# A nanobody against ribosomal protein uL18 from Wolbachia

Target, large ribosomal subunit protein uL18: MRRLYNFLSNYERRKIRNRKKLNGNFRISLFKSNRHFYAQLIDDTKSITLTSASTLDPKIRDACKSKVNANSVRQVASLMAERLSGVKLDQQIIFDCGAYKYTGVISQFAEVLRNAGLRF

Starting nanobody (VHH): QVQLVESGGGLVQAGGSLRLSCAASGFTVSTRNMGWYRQAPGKEREFVAAILGNVDLTYYADSVKGRFTISRDNAKNTVYLQMNSLKPEDTAVYYCAVFRGLSFRNADAVAYWGQGTQVTVSS

Folding the sequences together gives this model.
């Protein structure tokens, strides 16, 4: 870790340092393509997906119209919040935007979840 | 000290309407996820509706969607449940709840319960 850390960009070092500060076992993981947006809640200790939502979900697919924009991302966030409402959220949650910047649709998705009472 | 006081319950004919109120003290309703549970005789408490504190999102149990509406009045520090098209199976004690966070469909995640108000729907 120390030697690898020395070769990383400032962005990558900051990401590793921030993850080390949060001793959480749950992670919100995002994946974005040109047409679709995906979110998962992952239990890192068990290596399983606890729940997920995406623009491909039949409940919102027609409303999202195979586009990644503010409307479709808000649809995914609302559906994700509904599904999270049935999960026992008893561990620290890390919002893992990976290599994406925390702007645009990424920040819009995160803000809906944060305002819904998810702490990350 | 958190307190939740429900009111508006009573006896109503099938097809009728009631509005339940949950007056809160000790916190501001707009800052908390809140909602309603109900308990029919011989059954466990079940989720009815939630309203999220910092975002305009509401959620409902499938059995009440389209008939019930949850809302809040920040000036009165009160959450409401408007119940329309009532059916005999809606008969229950209705509890106002403050949720610890987003896990509002699990009764174990309720931080504070009200005392409950009886709703009886006759056929």
């Amino acid at each position: 870790m120390r030697r690898l850390y020395n070769f990383l960009s400032n962005y990558e070092r900051r990401k590793i340092r921030n993850r080390k500060k949060l001793n959480g076992n749950f992670r919100i993981s995002l994946f974005k393509s040109n047409r679709h947006f995906y979110a998962q809640l992952i239990d890192d200790t068990k290596s399983i997906t606890l729940t997920s939502a995406s623009t491909l979900d039949p409940k919102i697919r027609d409303a999202c119209k195979s586009k990644v924009n503010a409307n479709s991302v808000r649809q995914v966030a609302s559906l994700m919040a509904e599904r999270l409402s049935g999960v026992k959220l008893d561990q620290q949650i890390i919002f893992d935007c990976g290599a994406y910047k925390y702007t645009g649709v990424i920040s819009q998705f995160a803000e809906v979840l944060r305002n819904a009472g998810l702490r990350f | 000290q958190v307190q939740l006081v429900e009111s508006g319950g009573g006896l109503v004919q099938a097809g009728g309407s009631l509005r339940l109120s949950c007056a809160a003290s000790g916190f501001t309703v707009s800052t908390r996820n809140m909602g309603w549970y109900r308990q029919a005789p011989g059954k466990e408490r079940e989720f009815v509706a939630a309203i999220l504190g910092n975002v305009d999102l509401t959620y409902y149990a499938d059995s009440v969607k389209g008939r019930f509406t949850i809302s809040r009045d920040n000036a009165k520090n009160t959450v409401y449940l408007q119940m329309n098209s009532l059916k005999p199976e809606d008969t229950a004690v209705y509890y106002c709840a403050v949720f610890r966070g987003l896990s509002f469909r699990n009764a174990d995640a309720v931080a504070y319960w009200g005392q409950g108000t009886q709703v009886t729907v006759s056929s």

Residues are numbered sequentially along each chain, without an antibody numbering scheme. All structures and binding outcomes here were predicted by computer, and none was measured.

The site comprised a target helix carrying S78, A81, E82, L84, S85 and G86, a helical stretch with N115 and A116, and loop residues including V87 and L118. The nanobody's CDR3 lay against the end of the first helix, CDR2 touched both helices, and N33 in CDR1 hydrogen-bonded to the backbone of target A116.

Each mutant was made from, and compared with, the best design so far, called the reference. Mutations always refer to the nanobody.

## R105Y

R105Y, in CDR3, ranked far worse than the starting design. The arginine had formed a salt bridge with target E82, hydrogen-bonded to S85, and packed against S85 and G86. With tyrosine, the complex could not be modelled reliably. A neutral ring cannot replace a salt bridge, so the lost charge was a likely cause.

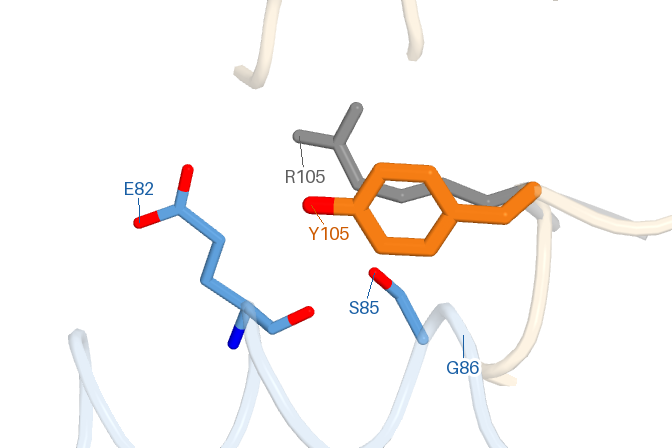
R105Y laid onto the earlier pose near target E82, S85 and G86, with the old side chain gray, the new one orange and target residues blue. In every panel, a dashed line is a polar contact in that particular model; some don't hold up in repeat predictions, and the text doesn't count them.

## N106R

Predicted affinity increased greatly with N106R, also in CDR3. The asparagine had hydrogen-bonded to the backbone of target G86, whereas arginine lay along G86, V87 and K88. Its long side chain probably covered enough surface to outweigh the nearby positive charge of K88 and the loss of nanobody R105's packing on G86. This mutant became the reference.

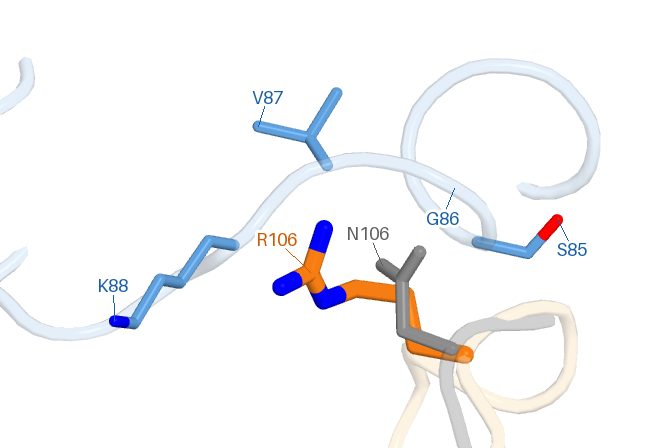
N106R beside target S85, G86, V87 and K88.

## R106F

R106F was predicted to bind more weakly. Phenylalanine kept the packing on target G86, V87 and K88 without the like-charge pairing. Elsewhere, nanobody F104 lost its backbone hydrogen bond to target S85, although new contacts appeared, including a salt bridge from nanobody K65 to target E82. These mixed changes did not clearly explain the decline.

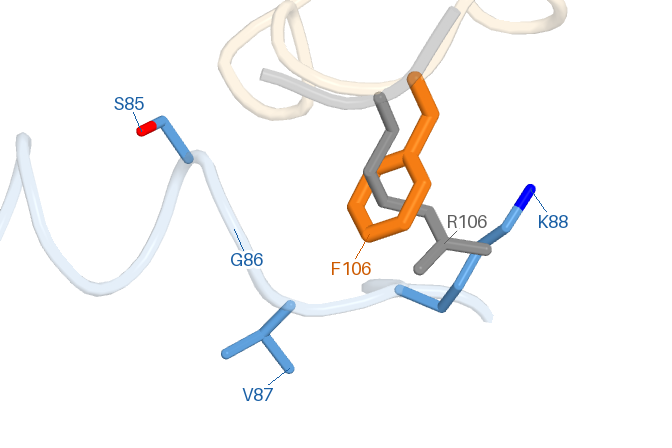
R106F beside target S85, G86, V87 and K88.

## R106T

The calculation strongly disfavored R106T. Threonine only grazed target S85 and G86, and no longer reached V87 or K88. Nanobody R105 regained its packing on G86, but position 106 appeared to need a longer side chain. The reference kept its arginine.

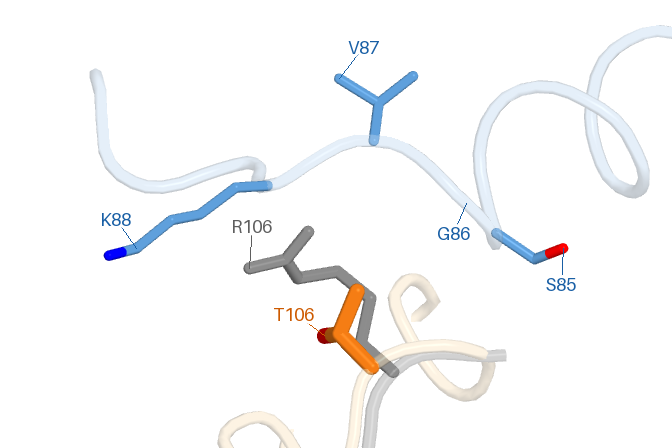
R106T with target residues S85 to K88.

## L102W

With L102W, in CDR3, predicted binding was sharply reduced. Leucine had sat in a hydrophobic patch formed by target A81, L84, A116 and L118. The tryptophan mutant had no dependable binding geometry, perhaps because the double ring was too bulky for that space.

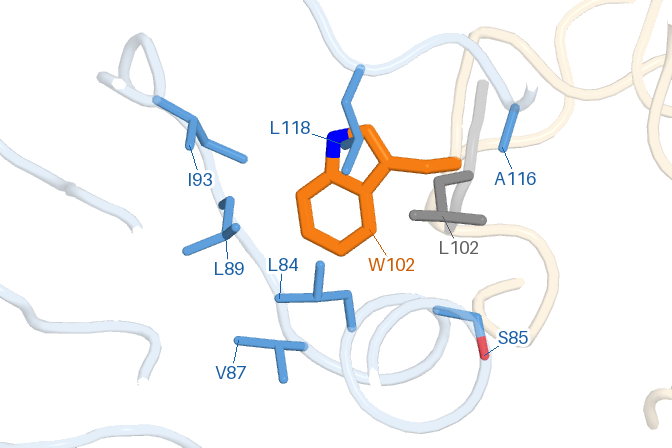
L102W among target L84, S85, V87, L89, A116 and L118.

## G101H

G101H ranked much worse. This CDR3 glycine had only brushed target G117, and histidine made similarly faint contact with L89 and G117, while nanobody K65 gained a salt bridge to target E82. The contacts did not account for the drop. Glycine may have permitted a loop shape that histidine could not easily adopt.

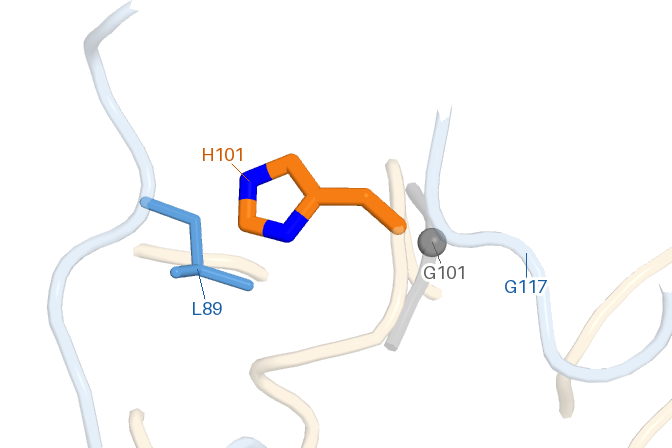
G101H near target L89 and G117.

## L52W+Y59K

Predicted affinity fell steeply with the CDR2 pair L52W+Y59K. L52 had packed on target A116, while Y59 had hydrogen-bonded to the backbone of S78 and rested against E82. No credible pose emerged for the mutant. Crowding by tryptophan and loss of the tyrosine's contacts were both plausible causes, and could not be separated.

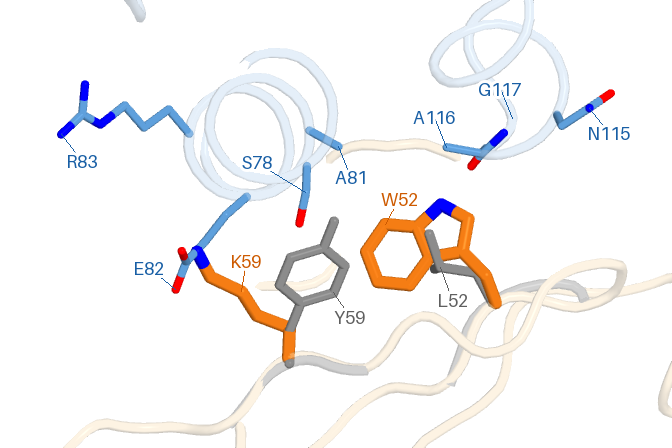
L52W+Y59K laid onto the earlier pose, near target S78, A81, E82, N115 and A116.

## S103T+F104M

S103T+F104M, in CDR3, was also predicted to bind far more weakly. S103 had hydrogen-bonded to the backbone of target V87 in the starting design, and F104 had packed on S85 and shared a backbone hydrogen bond with it. The mutant's placement was too uncertain to interpret. Either the added branch or the lost ring could have disturbed the loop.

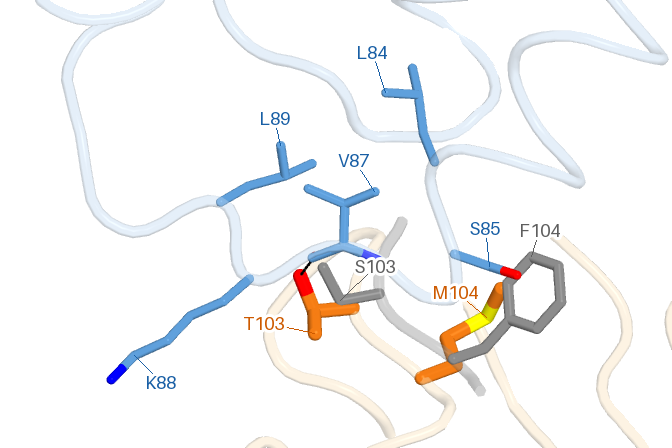
S103T+F104M beside target L84, S85, V87, K88 and L89.

## L102F

L102F was heavily disfavored by the calculation. Phenylalanine kept leucine's partners and also reached target S85 and L89. In CDR2, however, N54 lost contact with target N115 and L57 with target S78, while nanobody K65 came near the like-charged target K59. The ring may have fitted only by displacing other parts of the nanobody, so extra local contact was no guarantee of improvement.

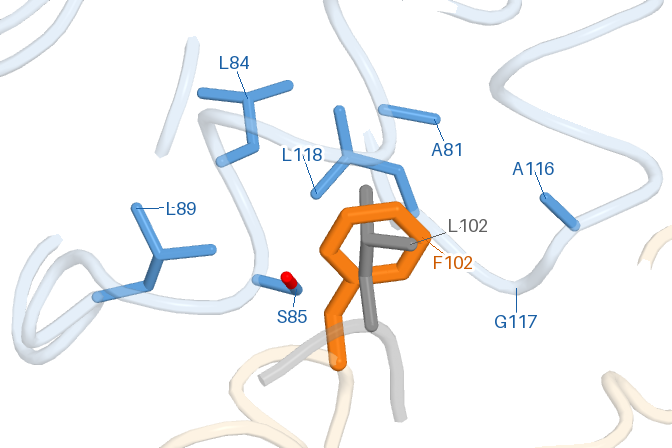
L102F among target A81, L84, S85, L89, A116 and L118.

## V55N+R106I

Predicted binding was greatly reduced by V55N+R106I. In CDR2, valine had packed on target N115 and A116. Asparagine kept N115 and hydrogen-bonded to its backbone, but gave up A116. Isoleucine at 106 still lay along target G86, V87 and K88, while nanobody N54 and L57 lost their packing on target N115 and S78, respectively. A looser CDR2 may have contributed, but neither mutation was tested alone.

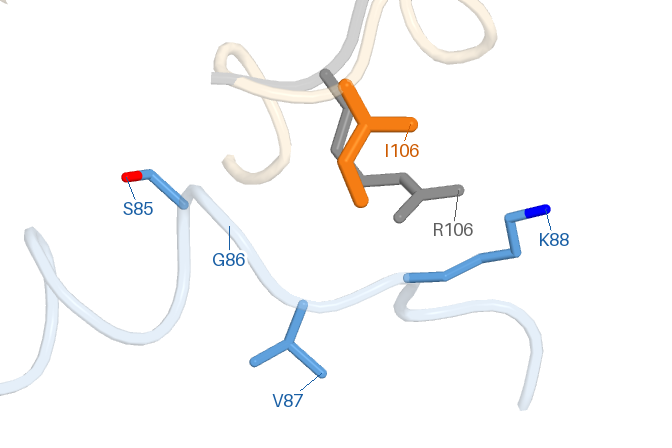
The R106I mutation beside target S85, G86, V87 and K88.

## L57F

L57F, in CDR2, was predicted to bind more tightly. Leucine had packed only on target S78, whereas phenylalanine also reached R74 and V112. There seemed to be room here for a broad ring that bridged the two helices. The mutant, carrying N106R+L57F, became the reference.

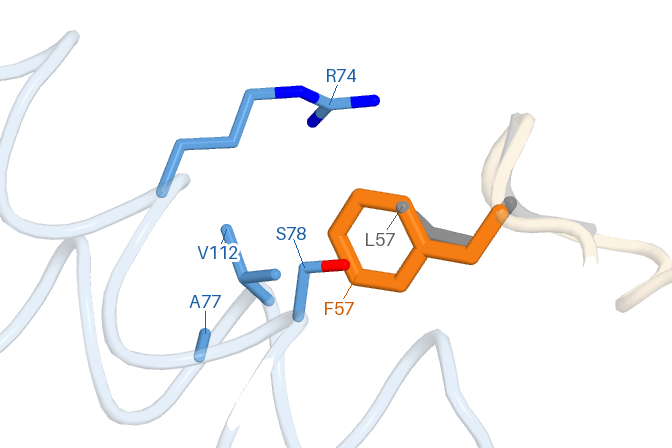
L57F near target R74, A77, S78 and V112.

## F57D

F57D ranked far below the new reference. It removed the ring that had packed on target R74, S78 and V112, and the complex could no longer be placed with confidence. Although aspartate might in principle pair with R74, the result suggested that nonpolar surface mattered more here than an opposite charge.

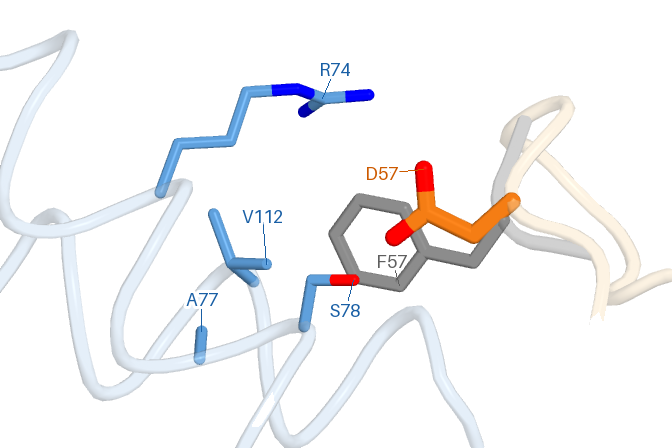
F57D laid onto the earlier pose, near target R74, A77, S78 and V112.

## N33Y+L102M

A large decrease in predicted affinity followed N33Y+L102M. In CDR1, tyrosine preserved the hydrogen bond to the backbone of target A116 and added packing there. Methionine at 102 kept target A81, L84 and L118 but exchanged A116 for L89. Nanobody N54 and V55 lost their packing on target N115, and V55 on A116 too, as F57 came against those residues. Either mutation could have driven this rearrangement.

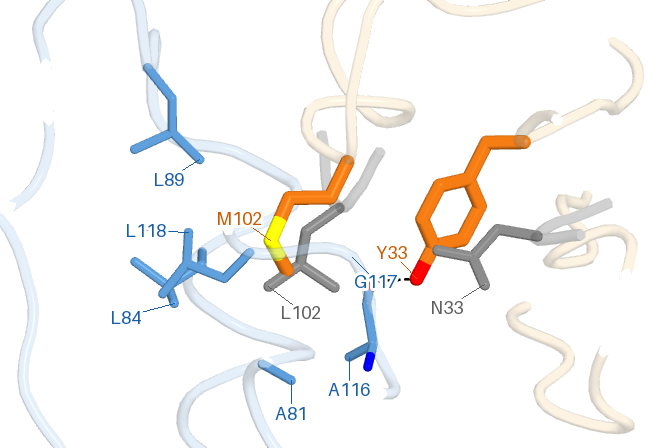
N33Y+L102M with target A81, L84, L89, A116, G117 and L118.

## L102Y

L102Y ranked much worse. Tyrosine hydrogen-bonded to the backbone of target A81 and packed on L84, S85, L89, G117 and L118, but the pose shifted. Nanobody F57 and Y59 gained contacts around target A116, while N33 lost its hydrogen bond there and N54 and V55 left target N115. Together with tryptophan and phenylalanine, this suggested that aromatic rings were too large for position 102.

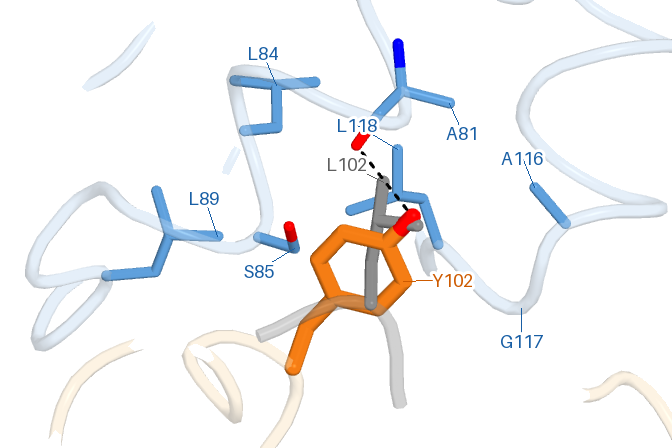
L102Y among target A81, L84, S85, L89, G117 and L118.

## N54K+L102I

Predicted binding improved with N54K+L102I. Lysine in CDR2 packed on target N115, as asparagine had. Isoleucine retained leucine's hydrophobic partners, and added packing and a backbone-to-backbone hydrogen bond with target G117. A differently branched side chain of the same size may have seated the loop better, although the gain could not be assigned to either mutation alone. Both were carried into the reference.

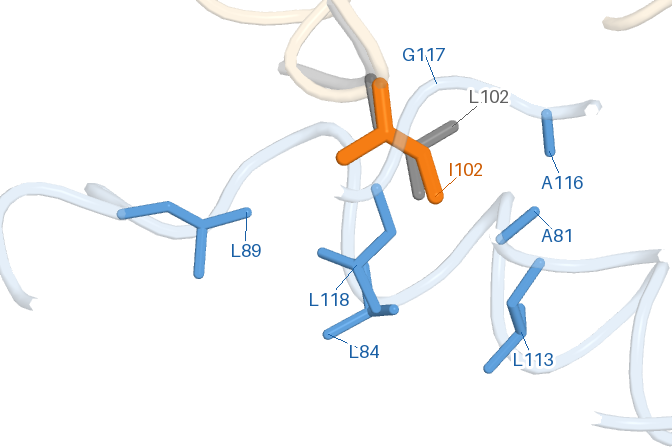
The L102I mutation among target A81, L84, A116, G117 and L118.

## N33P+S103E

N33P+S103E was predicted to bind more weakly. Proline could not make the asparagine's hydrogen bond to target A116, and only skimmed A116 and G117. Serine 103 had by now been in only slight contact with the target, while glutamate packed on L89 and hydrogen-bonded to its backbone. Nanobody I102 also lost its packing on target A116 and G117. The losses around A116 may have outweighed the gain at L89, and the reference was retained.

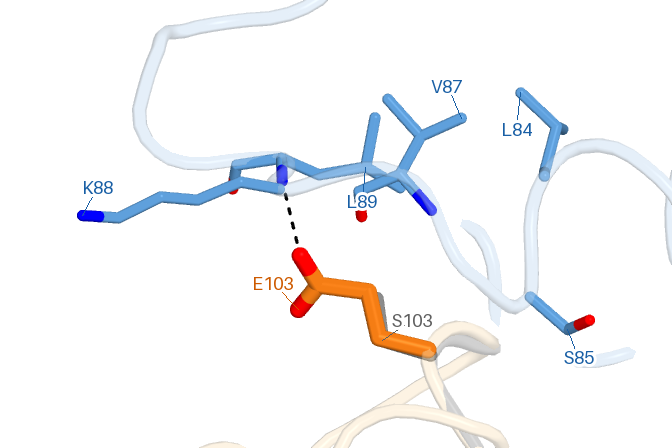
The S103E mutation beside target L84, S85, V87, K88 and L89.

## The final design

The best design carried N54K+L57F+L102I+N106R. It ranked far better than the start, and its interface was predicted with confidence.

Final sequence: QVQLVESGGGLVQAGGSLRLSCAASGFTVSTRNMGWYRQAPGKEREFVAAILGKVDFTYYADSVKGRFTISRDNAKNTVYLQMNSLKPEDTAVYYCAVFRGISFRRADAVAYWGQGTQVTVSS

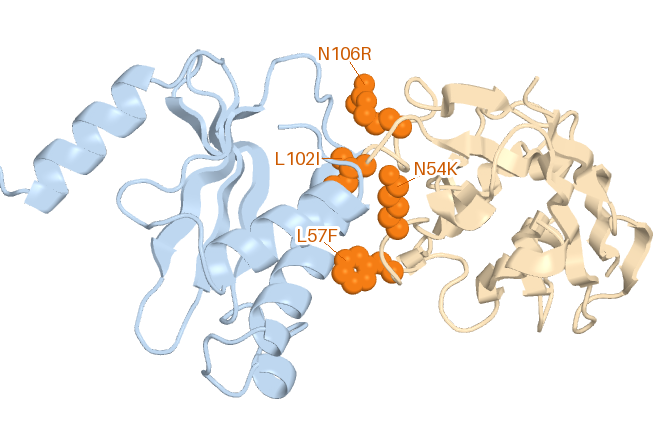
The final complex, with the target pale blue, the nanobody pale orange and the side chains that differ from the start as orange spheres.

## What this target wants from a binder

The predictions favored a compact, branched aliphatic residue at nanobody position 102, in the patch formed by target A81, L84, A116 and L118. They favored an aromatic ring at 57, across target R74, S78 and V112. Arginine was preferred both at 105, paired with target E82, and at 106, stretched along target G86 to K88.

Around these, the best design kept nanobody N33, L52, K54 and V55 against target N115 and A116, Y59 against S78 and E82, and F104 against S85. Those positions were changed only in pairs, so their individual preferences remained uncertain.

The calculation disfavored aromatic rings at 102, histidine in place of G101, aspartate at 57, tyrosine at 105 and short side chains at 106. New contacts generally did not pay when the existing ones around target N115 and A116 were lost.